Q: What surface does this minibinder cover on its target, the flagellar protein FliS from Actinomycetes?

A: A mostly helical one, mixing nonpolar patches with charged side chains. All structures and binding outcomes here are computed predictions, with nothing measured experimentally.

Q: Here is the target: MSADPRARYLHQRVMTATPGQRVVMLYDRLALDLTRADDALADTVSDVYSAGQHVDHAMQIVAELAGSLRHERGGPADNLASIYYYLLGELTAVRGGATARLAGARDIVGTLRDAWSTAVTSTMAPAAAGAWVG

And the starting binder: MLTEKQKEELGIKQYLAILPEPESEEERKEYEEEMKKHAIEFRKELVEEMNKILEKAADIILKVL

Structure prediction before any mutation:
């Protein structure tokens, strides 16, 4: 059945994480992808092919996060979806050779990661202001 | 709008995106087969959590961006 201990261990870590922790894990991986892309491009011998693979993986994550939003809500959902679509455009441009745009994309991803991590943590912490904890 | 097959494919992709790159095609196939058992539920839980905390996350993001 599962013969590889590493595969079982990593599977169990993902499956035991709360859904909120899984969202943060996706953002952590997205940020890592873009860091690796930047490192590959900044090396003495720029590795465009490796950077492209990392950006492709990042774009897959962004597209899946965007597809998980319920577009019918308006307001905050529309704003977040717009940010995801903007990110996809920037990463597409990076894949097309506009590598200077990678720095801005990384800043946005970092902001998204920090915001989601804060939101996940805040929904689990008691709040003096009476925030509901489910 | 999404078919059950599409939901399964997205759940598998999300699962694989978190894991380190498989070291072989055999390991990749093992991940995919294992995840097929849980793929739709995995995606459903992630989608529900994202939308549950969406307003708080968006509020934080808009203050920074």
């Amino acid at each position: 059945m599962s013969a590889d201990p590493r595969a079982r261990y990593l599977h169990q870590r993902v499956m035991t994480a709360t859904p909120g922790q899984r969202v943060v894990m996706l953002y952590d991986r997205l940020a890592l992808d873009l860091t690796r892309a930047d490192d590959a491009l900044a090396d003495t011998v720029s590795d465009v092919y490796s950077a492209g693979q990392h950006v492709d993986h990042a774009m897959q994550i962004v597209a899946e996060l965007a597809g998980s939003l319920r577009h019918e809500r308006g307001g905050p959902a529309d704003n977040l979806a717009s940010i995801y679509y903007y990110l996809l455009g920037e990463l597409t441009a990076v894949r097309g050779g506009a590598t200077a745009r990678l720095a801005g994309a990384r800043d946005i991803v970092g902001t998204l990661r920090d915001a989601w991590s804060t939101a996940v943590t805040s929904t689990m912490a008691p709040a003096a202001a009476g925030a509901w904890v489910g | 709008m999404l078919t059950e097959k599409q939901k399964e494919e997205l759940g598998i992709k999300q699962y694989l995106a978190i894991l380190p790159e498989p070291e072989s095609e055999e390991e990749r196939k093992e991940y995919e087969e294992e995840m097929k058992k849980h793929a739709i539920e995995f995606r459903k839980e992630l989608v529900e959590e994202m939308n549950k905390i969406l307003e708080k996350a968006a509020d934080i993001i808009l203050k920074v961006l």

Call the best design so far the parent. What does the swap Ile18→Lys do in the binder's first helix?

A: The modelled interaction gets weaker. Ile18 rests against the target's Val14, Met25 and Leu26, a nonpolar patch that probably suits a charge poorly. The variant cannot be placed reliably.

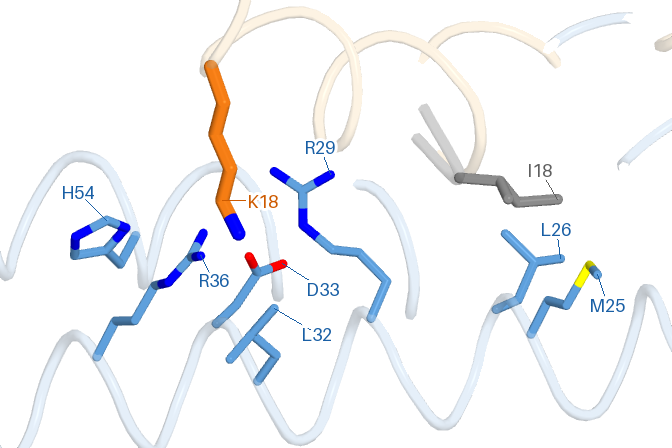
Ile18→Lys overlaid on the parent's pose, with the old side chain gray, the new one orange and target residues, including Met25 and Leu26, blue. In every panel, a dashed line is a polar contact in that particular model; the text counts only contacts that most of the models share.

Q: How about Arg43→Trp, Glu49→Ala and Ile61→Arg in the second helix?

A: They weaken the modelled interaction, leaving the pose uncertain. Ile61 meets the target's Leu112 and Ala115, where arginine may fit badly, but the other swaps could contribute.

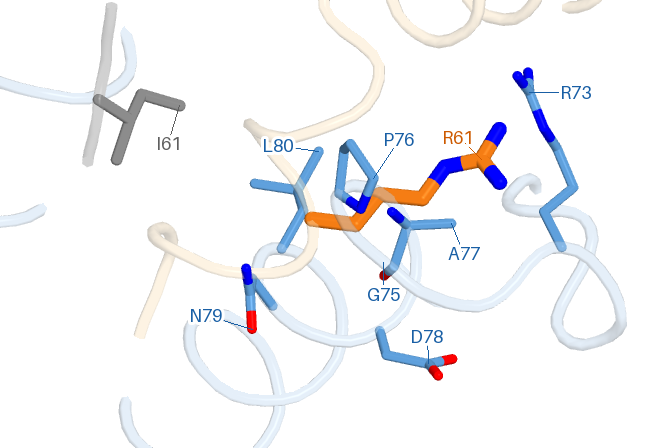
Ile61→Arg overlaid on the parent's pose, near target Asn79 and Leu80.

Q: And Val64→Ser, near the binder's end?

A: The modelled interaction holds about level, so the parent stays. Valine lies against target Thr111 and serine only grazes it, suggesting this contact matters little.

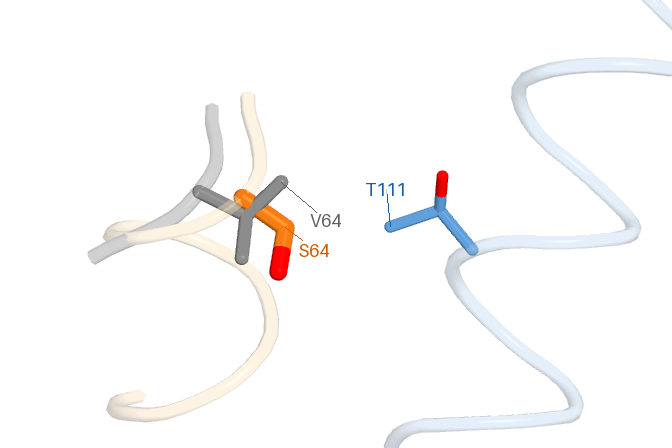
Val64→Ser beside target Thr111.

Q: What comes of Met50→Gln, Ile53→Val and Ala58→Arg?

A: A weaker modelled interaction, with no dependable pose. Met50 and Ile53 both touch target Trp116, while Ala58 meets target Pro76. Added polarity and altered size may spoil this nonpolar fit, though no swap is isolated.

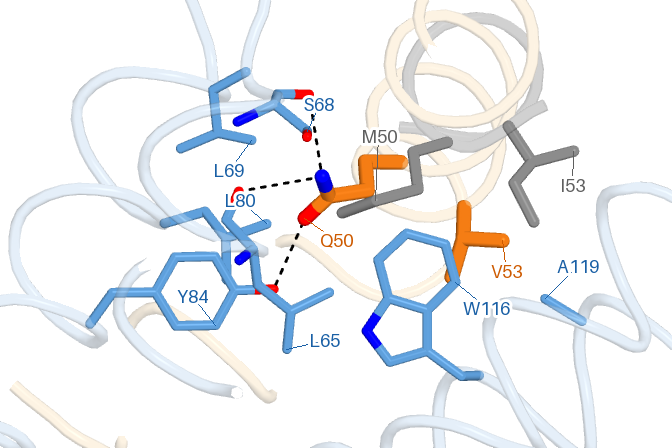
Met50→Gln and Ile53→Val near target Leu65, Trp116 and Ala119.

Q: Does Glu49→Leu change anything?

A: The modelled interaction is essentially unchanged, and Glu49 stays. Glutamate contacts the target's Pro19 and Gly20, leucine just Pro19, so the charge seems dispensable.

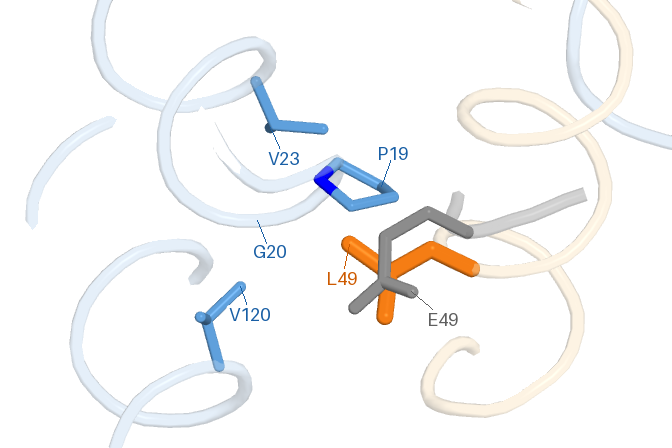
Glu49→Leu beside target Pro19 and Gly20.

Q: What about Met50→Pro?

A: This step weakens the modelled interaction. Methionine nestles among the target's Val23, Leu65 and Trp116. Proline lacks that reach and tends to disrupt helices, which may explain why no clear pose emerges.

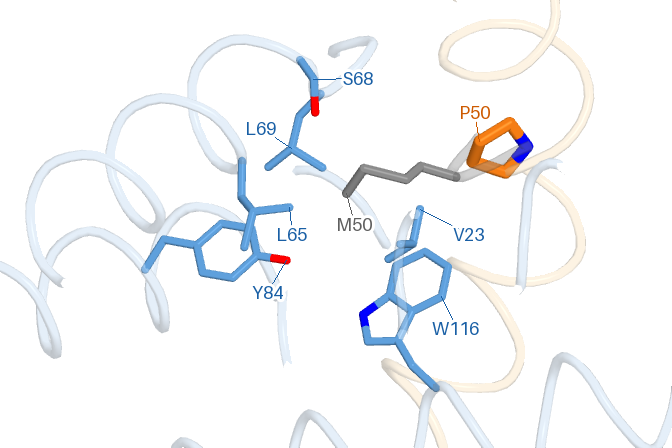
Met50→Pro among target Val23, Leu65 and Trp116.

Q: And Glu30→Met, Val47→Pro and Lys56→Ser together?

A: The modelled interaction gets weaker and the placement doubtful. Val47 leans on target Ser68, and Lys56 on target Ala119 and Ser122. A mid-helix proline is a plausible cause, but its effect cannot be separated.

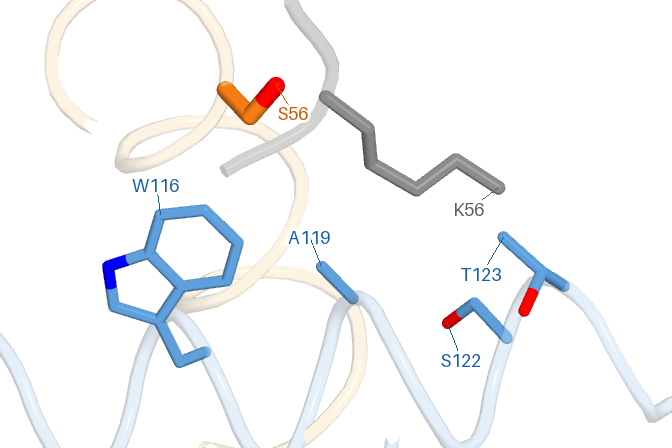
Lys56→Ser overlaid on the parent's pose, near target Ala119 and Ser122.

Q: Back in the first helix, what does Tyr15→Arg do?

A: It makes the modelled interaction weaker. Tyrosine hydrogen-bonds to target His11 and lies against both it and Val14. Flexible, charged arginine probably cannot replace that ring, though its own contacts are unresolved.

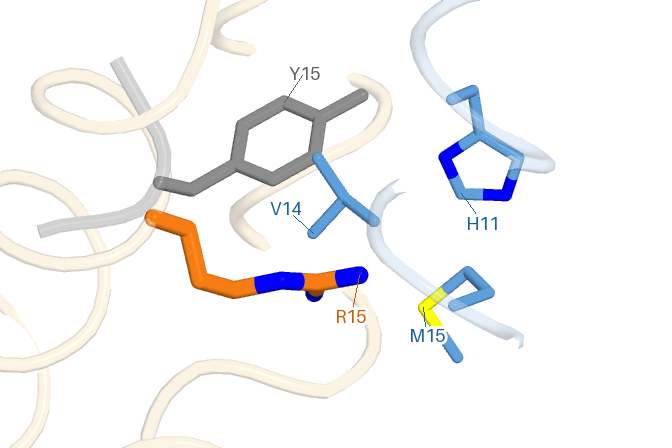
Tyr15→Arg near target His11 and Val14.

Q: How does Tyr31→Phe fare in the second helix?

A: The modelled interaction gets stronger, and this becomes the parent. The ring keeps its contact with target Ala7 and adds Leu10, so shedding the hydroxyl may suit this nonpolar spot. Binder Glu21 also gains a salt bridge to target Arg36.

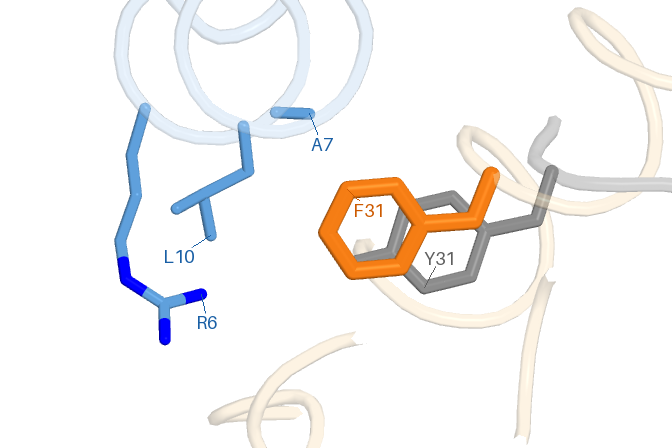
Tyr31→Phe beside target Ala7 and Leu10.

Q: A turn along, what about Glu34→Asp?

A: Here the modelled interaction weakens. The shorter acid still touches target His11 and even adds a hydrogen bond, so local contacts don't explain it. Elsewhere there are gains and losses, including loss of binder Ala17's backbone hydrogen bond to target Arg29.

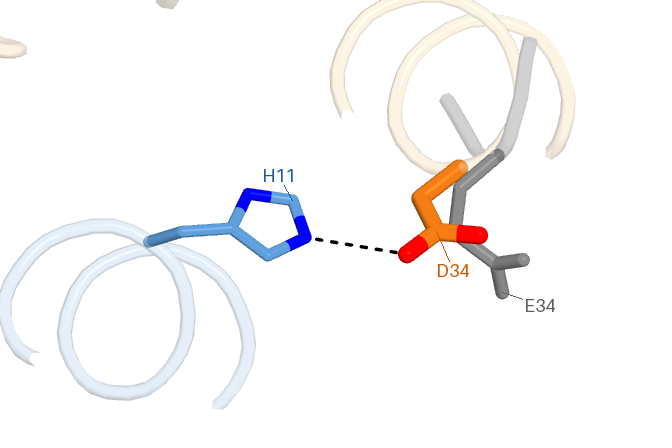
Glu34→Asp beside target His11, with the parent overlaid on the new pose.

Q: And Glu34→Arg?

A: That strengthens the modelled interaction and is carried forward. Arginine keeps the contact with target His11 and also reaches Arg8. The extra packing from its length may outweigh the repulsion between like charges.

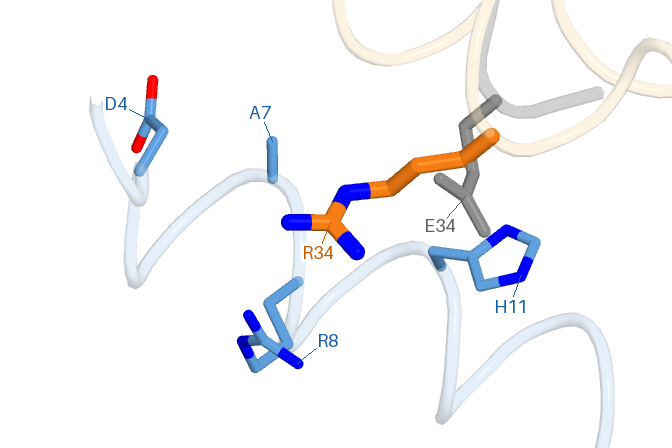
Glu34→Arg near target Asp4, Arg8 and His11.

Q: Farther down that helix, what does Ala57→Ile give?

A: A stronger modelled interaction and a new parent. Alanine touches target Trp116, while isoleucine covers Ala115 too, probably filling spare room. Binder Gln14 and Arg43 gain hydrogen bonds to the target, though Ile53 loses some packing.

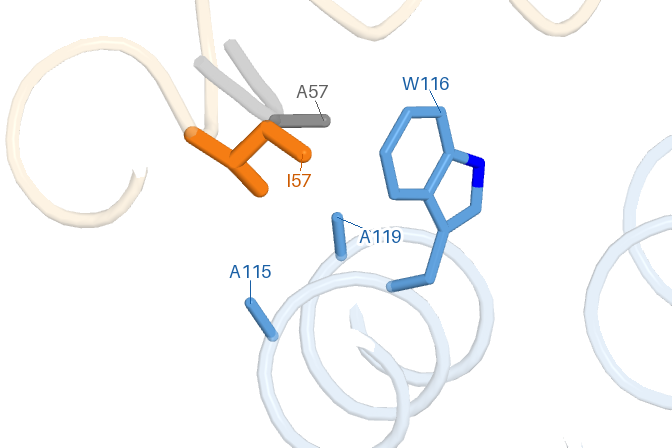
Ala57→Ile beside target Ala115 and Trp116.

Q: What happens with Gln14→Leu in the first helix?

A: The modelled interaction gets weaker. Glutamine rests on target Glu64 and hydrogen-bonds to Ser68. Leucine cannot make that bond and merely brushes the area, which may account for the decline.

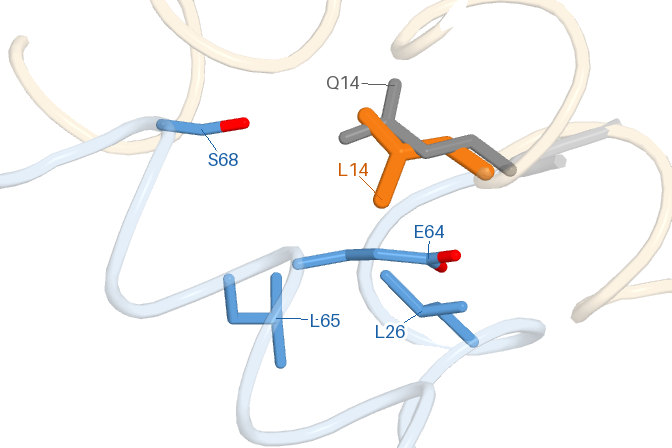
Gln14→Leu near target Glu64 and Ser68.

Q: How about Glu45→Asp, Leu46→Phe and Ile60→Val in the second?

A: The modelled interaction becomes far weaker, without a trustworthy pose. In the parent, Glu45 forms a salt bridge with target Arg22, Leu46 meets target Val23 and Leu26, and Ile60 touches target Ala115. Shortening the acid might break the bridge, but this step cannot establish that.

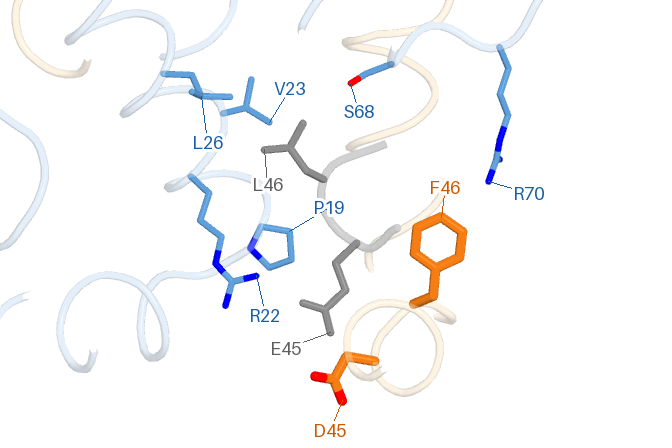
Leu46→Phe and Glu45→Asp overlaid on the parent's pose, near target Arg22, Val23 and Leu26.

Q: And Glu23→Ala, in the connecting loop?

A: It greatly weakens the modelled interaction. Glutamate forms a salt bridge with target Arg6, whereas alanine finds no lasting contact. The pose shifts and binder Glu21 loses its bridge to target Arg29, suggesting that Glu23 anchors the loop.

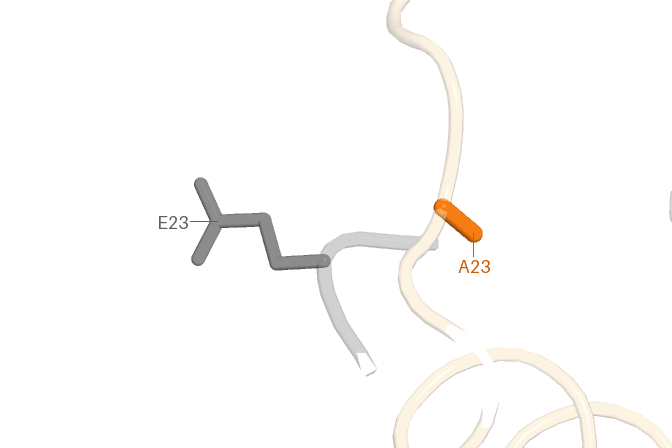
Glu23→Ala, with the parent overlaid on the new pose.

Q: What does combining Gln14→Leu, Leu46→Phe and Ile60→Val do?

A: The modelled interaction gets stronger, and all three are kept. Phe46 retains the target's Val23 and Leu26 and adds Arg22 and Ser68. Val60 still meets target Ala115, Leu14 makes only glancing contact, and binder Met50 gains target Tyr84.

The ring's broader coverage may help, but no swap earns sole credit. Leu14 is unfavorable alone, and the other two fare badly alongside Asp45, so context appears to matter.

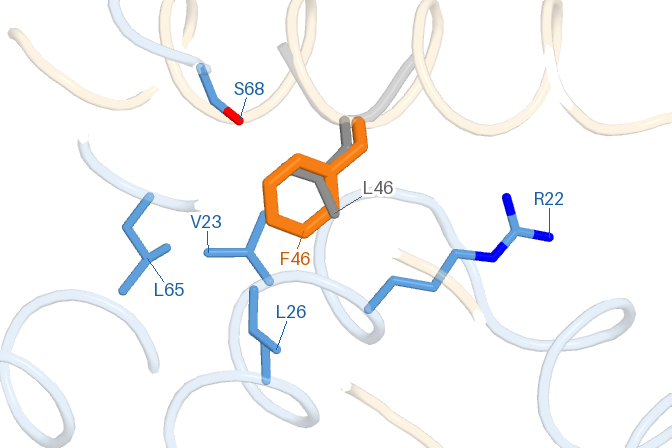
Leu46→Phe among target Arg22, Val23, Leu26 and Ser68.

Q: What about Ile18→Met, His38→Thr and Leu54→Phe?

A: The modelled interaction is much weaker, so the parent stands. Ile18 sits against target Met25 and Leu26, His38 against target Met15, and Leu54 against target Pro76, Ala77 and Trp116. Reshaping these separate patches may spoil the fit, but without a reliable pose the cause stays open.

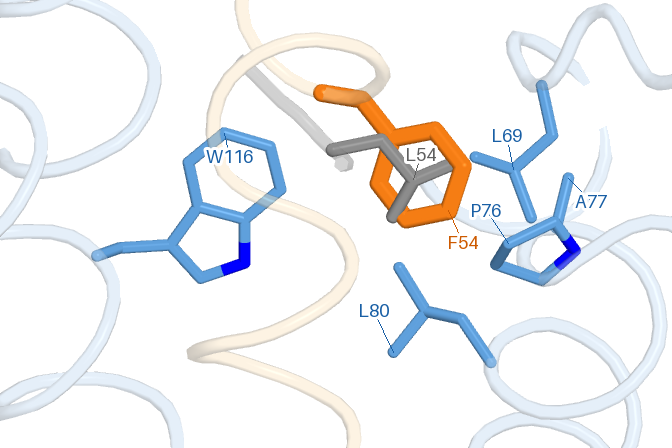
Leu54→Phe overlaid on a view of target Pro76, Ala77 and Trp116.

Q: Which design comes out best overall?

A: The one carrying Gln14→Leu, Tyr31→Phe, Glu34→Arg, Leu46→Phe, Ala57→Ile and Ile60→Val. Its modelled interaction is far stronger than the starting binder's, and its interface is confidently predicted.

Its sequence is: MLTEKQKEELGIKLYLAILPEPESEEERKEFEERMKKHAIEFRKEFVEEMNKILEKIADVILKVL

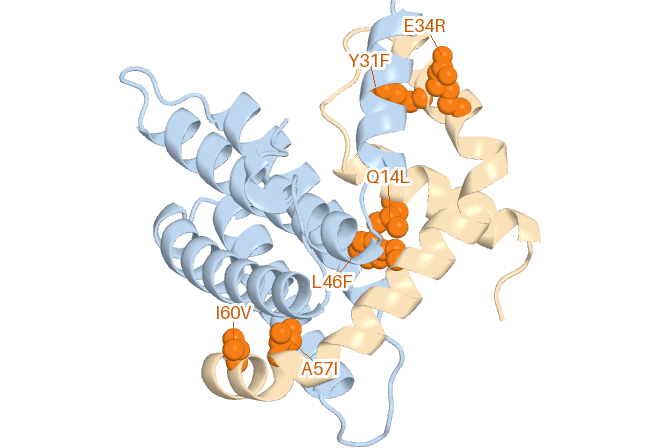
The whole final complex, with the target pale blue, the binder pale orange and side chains that differ from the start as orange spheres.

Q: So what does this target want from a binder?

A: The predictions favor a long nonpolar face on the second helix. Binder Phe46 covers target Val23 and Leu26, while binder Met50, Ile53, Leu54 and Ile57 surround target Trp116. Toward the target's N-terminus, they favor binder rings at 15 and 31, nonpolar Ile18, and long arginine over an acid at 34. They also favor keeping Glu23 opposite target Arg6 and, less certainly, Glu45 opposite target Arg22.

Binder positions 49 and 64 appear tolerant. The predictions argue against a positive charge at 15 or 18, removing the acid at 23, leucine at 14 on its own, and proline within the second helix.